# Designing a Minibinder for a Roseibium DUF6455 Protein

The target is a DUF6455 domain-containing protein from Roseibium, and the sequence used here may be just one domain of it.

Target sequence: MGWIDRMNERAALMGRMLETIDAMDPEQQGHSLARGLRTASGNCMNCKNAEACARWLDEHPEGTGMAPEICLNRTLFASWKKN

The site is mostly helical, with a short stretch of loop, and mixes nonpolar and charged side chains. The binder is a helical miniprotein of 94 residues, which the model initially cannot place on the target with confidence.

Starting sequence: STEEKAKEAFREFSRELLAEIRRLIEEVQKSDISEEIREKMIKALEKLQKDAENAFEGAKGNPKKGRRILILVFALVEILIRAFKAFDDDDDDD

Predicted complex (target, then binder):
């Protein structure tokens, strides 16, 4: 019952994270973006810090350069950034 | 330029995503999972399909907005694939 809601929440958090840290950059190759999104989606579904993630995103409405240290995708998303 | 490469990659990504959604709909429709789960998955996939089609159209005129939507749709499709595999798996220890 709640698994669809969990899925939507985790996908939304992932999308918000990518937007907030500006990690949707074209420097991520088309094939590497797709593979990376598979990995990132899995990490977000397994993440135990969804509430902290949502709070951190709410605290950074203007964006920032890096995902928080609690983010399982911090290193992966950093590799998608220009710098 | 990097923006032009991103547009090309995103068009290829968008087309592949739509094909994957269509294929997954067929797989879910043929599956032995419960009718309740199947109906929910099909409804979610059909909505994602429409969102992907709209974002693909929008990406032609506004690549950044279209890209945001398609990335979200892709993440949801990948999560649905994981859920589908979990419901379809033979689970002896749940």
């Amino acid at each position: 019952m709640g698994w669809i809601d969990r899925m939507n929440e985790r996908a939304a958090l992932m999308g918000r994270m990518l937007e907030t840290i500006d990690a949707m950059d074209p420097e991520q190759q088309g094939h590497s973006l797709a593979r990376g999104l598979r990995t990132a989606s899995g990490n977000c579904m397994n993440c135990k810090n969804a509430e902290a993630c949502a709070r951190w995103l709410d605290e950074h409405p203007e964006g920032t350069g890096m995902a928080p240290e609690i983010c399982l995708n911090r290193t992966l998303f950093a590799s998608w950034k220009k710098n | 330029s990097t923006e032009e490469k991103a547009k090309e990659a995103f068009r290829e990504f968008s087309r592949e995503l739509l094909a994957e959604i269509r294929r997954l709909i067929e797989e879910v429709q043929k599956s032995d999972i419960s009718e309740e789960i199947r109906e929910k998955m099909i409804k979610a996939l059909e909505k994602l399909q429409k969102d992907a089609e709209n974002a693909f159209e929008g990406a032609k005129g506004n690549p950044k907005k279209g890209r945001r939507i398609l990335i979200l749709v892709f993440a949801l499709v990948e999560i649905l694939i994981r859920a589908f595999k979990a419901f379809d798996d033979d689970d002896d220890d749940d």

Every structure and outcome described here is a computational prediction, not a measurement. In each trial, a script mutates the working design, meaning the best so far, and the variant is compared with it.

## 1. T2L, E3Y and I79W

The mutations replace Thr2 and Glu3 in the binder's first helix and Ile79 in its third. Without a reliable pose, none has known contacts. The variant ranks worse and is discarded. Its placement is also uncertain, so there are no contacts to explain the decline.

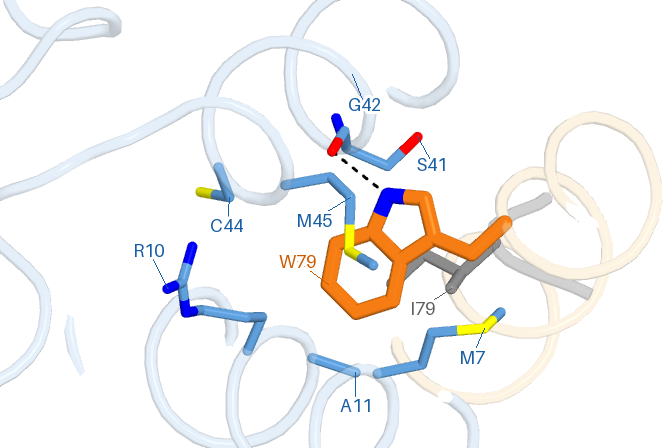
I79W near target Met7, Ala11 and Met45, with the old side chain in gray, the new one in orange and target residues in blue. The close-ups each come from a single predicted structure, whose polar contacts are dashed; a bond that most other predictions lack is treated as absent in the text.

## 2. T2P and I79M

Binder Thr2 becomes proline and Ile79 methionine, again with no known contacts to lose. The variant is far more likely to bind, by the model, and becomes the working design. Met79 lies against target Met7, Arg10, Ala11, Ser41 and Met45, while Pro2 makes no lasting contact. A flexible, unbranched side chain plausibly fits this patch better than isoleucine or tryptophan, although the methionine is not tested alone.

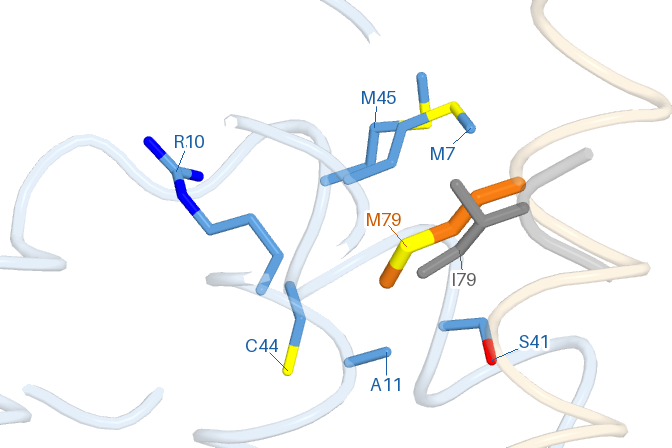
I79M among target Met7, Arg10, Ala11, Ser41 and Met45.

## 3. A9F

Binder Ala9, in the first helix, only grazes target Glu27. With phenylalanine in its place, computed binding goes down sharply, and the mutation is rejected. Phe9 reaches target Gly30, but binder Phe13 leaves target Ala34 and Leu37, and binder Glu16 loses its salt bridge to target Arg38. The ring probably pushes the first helix out of position.

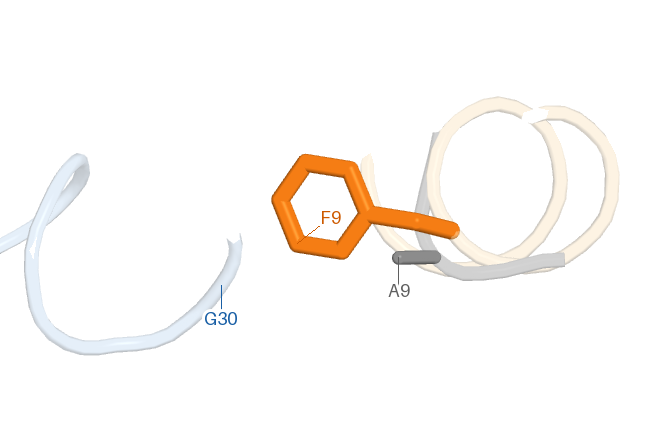
A9F beside target Gly30, with the old binder laid onto the new pose.

## 4. E78A and F87E

Both positions are in the binder's third helix, where Glu78 packs and forms a salt bridge with target Arg38, and Phe87 rests on target Trp3. The variant ranks far worse and is dropped. The model can no longer place it reliably. Removing a charge pair and putting an acid against a tryptophan could both contribute, and this trial cannot separate them.

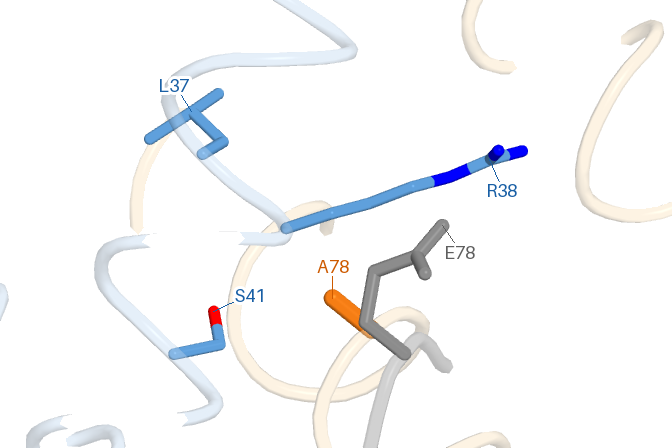
E78A near target Leu37, Arg38 and Ser41.

## 5. A83I

Binder Ala83, also in the third helix, touches target Trp3. The isoleucine variant is expected to be a stronger binder and is carried forward. Ile83 keeps Trp3 and adds target Met7 and Met45, suggesting that it fills nonpolar space alanine leaves empty. Binder Lys40 also meets Trp3, although some contacts disappear, including the hydrogen bond from binder Arg67 to the backbone of target Met24.

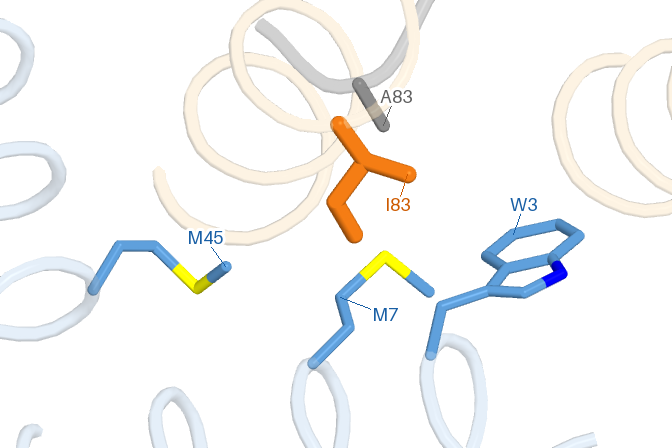
A83I with target Trp3, Met7 and Met45.

## 6. K5R

Lys5, early in the binder's first helix, brushes target Gln29. With arginine there, the design ranks about the same, and lysine stays. Arg5 has no persistent target contact, as might be expected of a peripheral position.

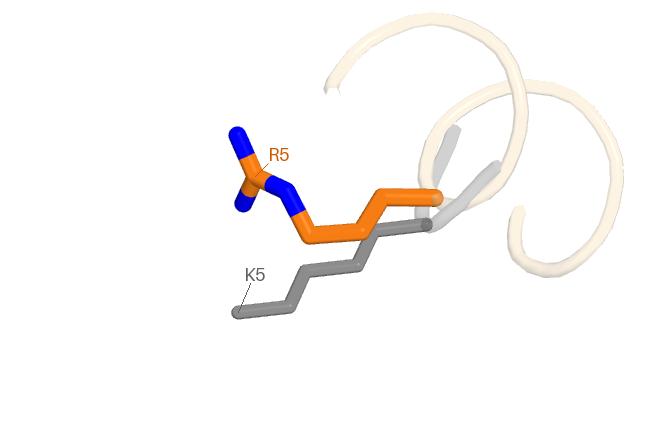
K5R, with no target residue near enough to draw.

## 7. E16R and E78M

Binder Glu16 and Glu78 both form salt bridges with target Arg38, and Glu16 also hydrogen-bonds to target His31. Computed binding goes down when both are replaced, so the glutamates remain. Arg16 hydrogen-bonds to and packs against His31, and Met78 lies along Arg38, but the salt bridges are gone and binder Phe74 leaves Arg38. Removing both acids while adding a positive charge nearby probably suits that arginine poorly.

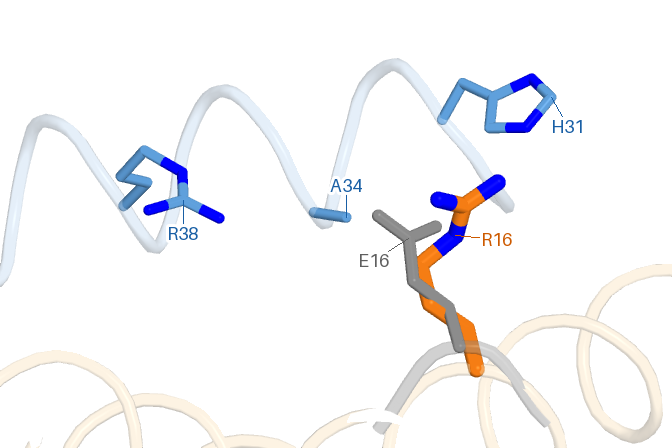
E16R with target His31, Ala34 and Arg38.

## 8. K30A, L72V and L76K

Binder Lys30, in the first helix, has no regular target contact. In the third, Leu72 touches target Met24, and Leu76 touches target Met7 and Ala11. The variant ranks better, and all three mutations enter the working design.

Ala30 stays clear of the target, while Val72 sits on Ala11. Lys76 keeps the leucine's partners and adds a hydrogen bond to target Asn8, which suggests that a nonpolar stem with a polar tip suits this spot. Binder Ala75 also reaches Ala11, and binder Arg67 regains the Met24 backbone and pairs with target Glu27, though binder Ile83 loses Met7. The trial does not apportion the credit.

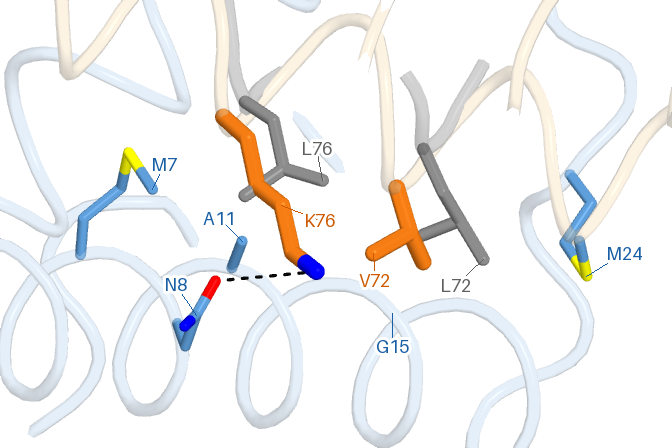
L76K and L72V with target Met7, Asn8, Ala11, Gly15 and Met24.

## 9. K5R, R68K and E78V

Binder Lys5 is off the interface, Arg68 pairs with target Glu19 and touches target Met24, and Glu78 pairs with target Arg38. Computed binding is essentially unchanged, and the variant is not adopted. Arg5 finds no partner, and Lys68 preserves the arginine's interactions. Val78 packs against target Arg38 and Ser41, perhaps offsetting the lost salt bridge.

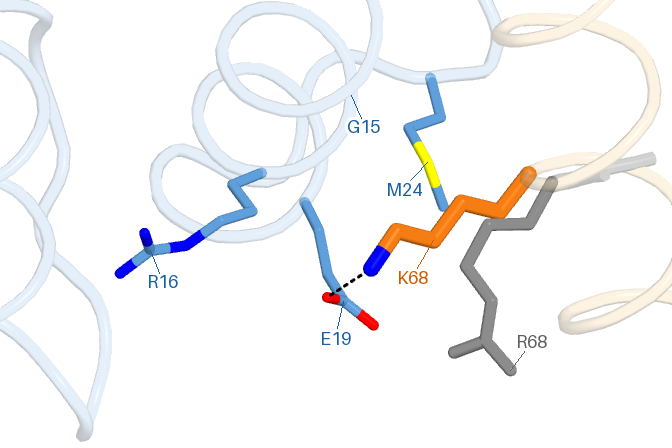
R68K with target Glu19 and Met24.

## 10. Q29E

Gln29, in the binder's first helix, has no consistent contact with the target. The glutamate variant is about as likely to bind, by the model, and is set aside. Glu29 finds no partner either, which probably explains why the added charge matters so little.

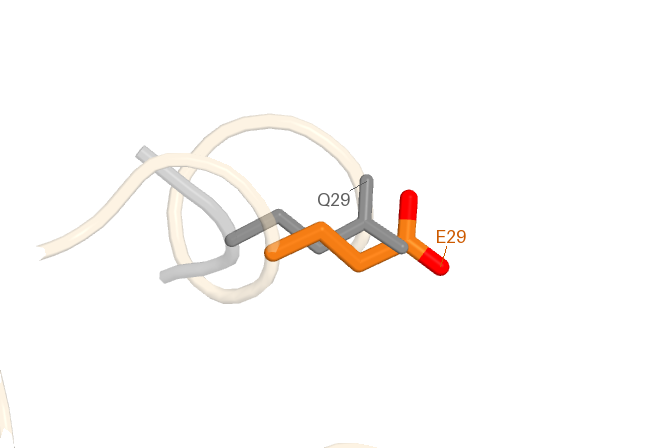
Q29E, with no target residue within drawing range.

## 11. V72L

Binder Val72, which rests on target Ala11, returns to leucine. The result is expected to be a weaker binder, so valine is retained. Leu72 turns to target Met24, binder Ala75 loses Ala11, and binder Arg67 loses its bonds to target Met24 and Glu27. This reversal isolates a benefit of valine in trial 8, probably that the shorter side chain lets the third helix seat better.

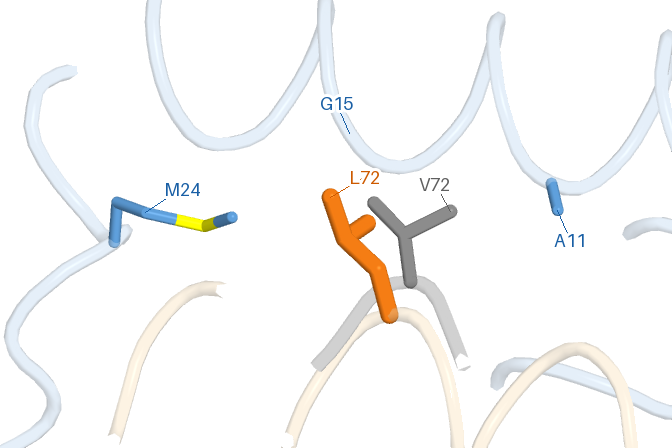
V72L with target Ala11, Gly15 and Met24.

## 12. A75R

Ala75, in the binder's third helix, lies against target Ala11 and Met14. With arginine, the design ranks worse and is not kept. Arg75 hydrogen-bonds to the Ala11 backbone and reaches target Met14 and Leu37, but binder Arg67 and Arg68 let go of target Met24, and binder Val72 leaves Ala11. A long, charged side chain seems to crowd this nonpolar spot at its neighbours' expense.

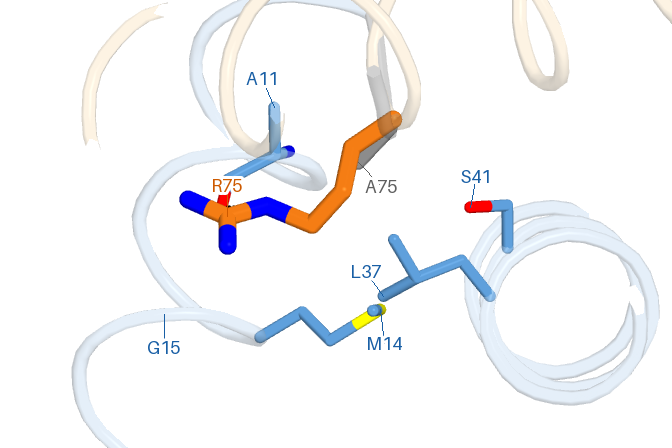
A75R with target Ala11, Met14 and Leu37.

## 13. F13D and F87L

Binder Phe13 covers target Leu33, Ala34 and Leu37, while binder Phe87 meets target Trp3. The variant is far less likely to bind, by the model, and both phenylalanines stay. Neither Asp13 nor Leu87 maintains a target contact, and binder Glu16 and Lys40 lose target Arg38 and Trp3, respectively. Aspartate is a poor chemical match for a nonpolar patch, and leucine may be too small to reach Trp3, but their separate costs are unknown.

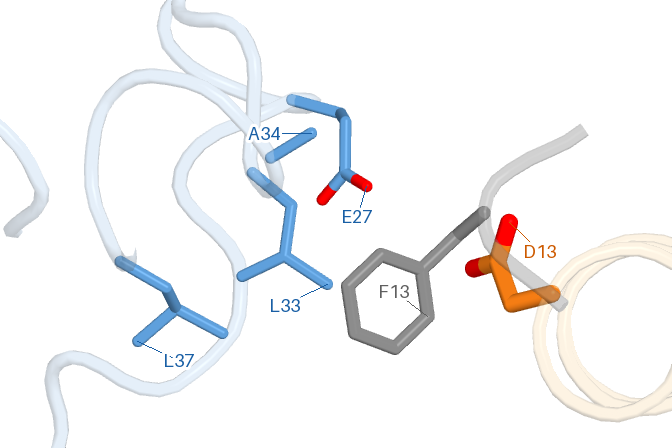
F13D near target Leu33, Ala34 and Leu37.

## 14. K5R

Binder Lys5, which makes no stable target contact in the present working design, again becomes arginine. The ranking hardly moves, and lysine is retained. Arg5 also stays off the target, consistent with trial 6.

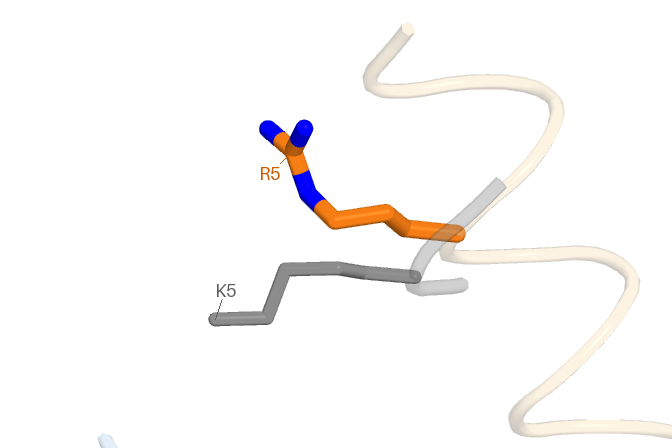
K5R, with no target residue close enough to appear.

## 15. K5R and E78V

The mutations replace binder Lys5, away from the target, and Glu78, which pairs with target Arg38. Computed binding holds level, and the working design stands. Arg5 remains free, and Val78 again touches target Arg38 and Ser41. Binder Arg82 loses its hydrogen bond to the Arg38 backbone but meets target Met45. The salt bridge at position 78 thus appears replaceable by packing.

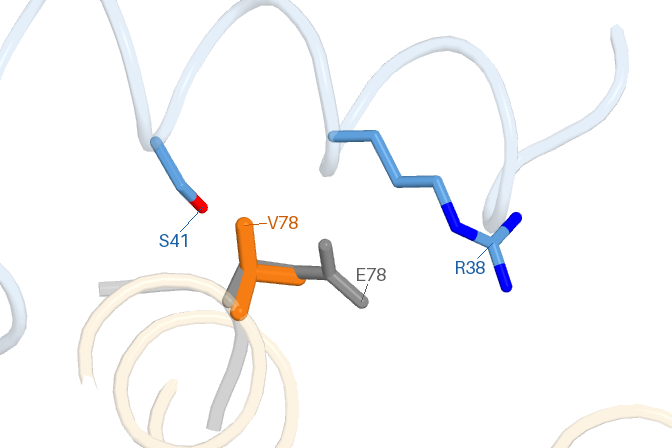
E78V with target Arg38 and Ser41.

## 16. F13Y, R67L and F74W

Binder Phe13 touches target Leu33, Ala34 and Leu37, and binder Phe74 touches target Ala34, Leu37 and Arg38. Binder Arg67 hydrogen-bonds to the target's Met24 backbone and pairs with its Asp25 and Glu27. The variant is expected to be a weaker binder and is discarded.

Tyr13 shifts to hydrogen-bond with the backbone of target Pro26 and Gly30, leaving Ala34 and Leu37. Leu67 merely touches Pro26, and both Trp74 and binder Glu16 lose Arg38. The enlarged rings may disturb a close fit, although no single mutation can be blamed.

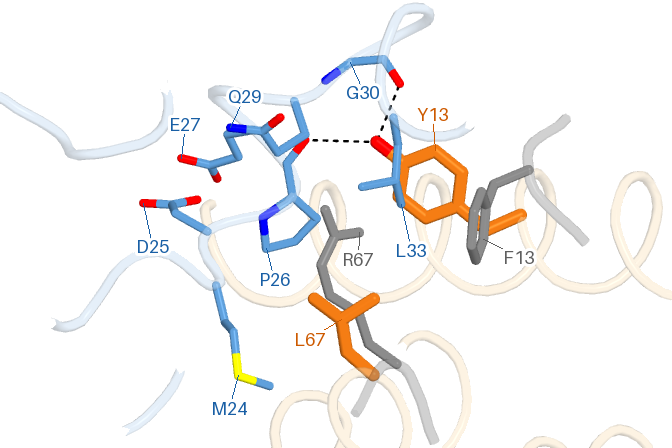
F13Y and R67L with target Met24, Asp25, Pro26, Glu27, Gly30 and Leu33.

## 17. E16I and R67M

Binder Glu16 pairs with target Arg38, and binder Arg67 engages target Met24, Asp25 and Glu27. The variant ranks about level and is not taken up. Ile16 lies against target Gly30 and His31, while Met67 only skims target Leu33. Binder Lys64 forms a salt bridge with Asp25, so new contacts may compensate for those lost.

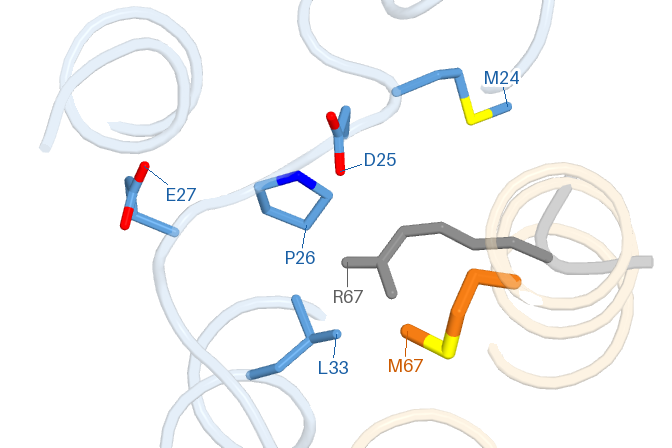
R67M near target Met24, Asp25, Glu27 and Leu33.

## The resulting design and the target's preferences

The best design overall comes from trial 8 and carries T2P, K30A, L72V, L76K, I79M and A83I. It ranks far better than the start, and its predicted interface is confident.

Final sequence: SPEEKAKEAFREFSRELLAEIRRLIEEVQASDISEEIREKMIKALEKLQKDAENAFEGAKGNPKKGRRILIVVFAKVEMLIRIFKAFDDDDDDD

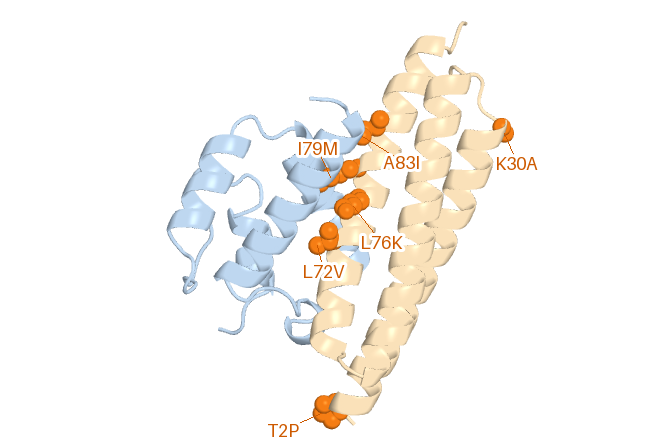
The final complex, with the target in pale blue, the binder in pale orange and side chains that differ from the start as orange spheres.

The predictions favor a largely nonpolar face on the binder's third helix. Flexible Met79 lies against target Met7 and Met45, while Leu80, Ile83 and Phe87 gather around target Trp3. Facing target Ala11, the binder does best with small side chains, Val72 and Ala75, and neighbouring Lys76 offers a hydrogen bond to target Asn8. Binder Phe13, Ile71 and Phe74 cover the patch around target Leu33, Ala34 and Leu37.

Complementary charges border this face, with binder acids at 16, 20 and 78 meeting target Arg38, and basic side chains at 67 and 68 meeting target Asp25, Glu27 and Glu19. Several appear replaceable, and binder positions 5 and 29 are indifferent to the substitutions tried.

The predictions argue against added bulk at binder positions 9, 72 and 75, where new contacts come at the cost of existing ones. With less certainty, since the mutations come in combination, they also disfavor replacing the phenylalanines at 13, 74 and 87, or removing the acids at 16 and 78 together.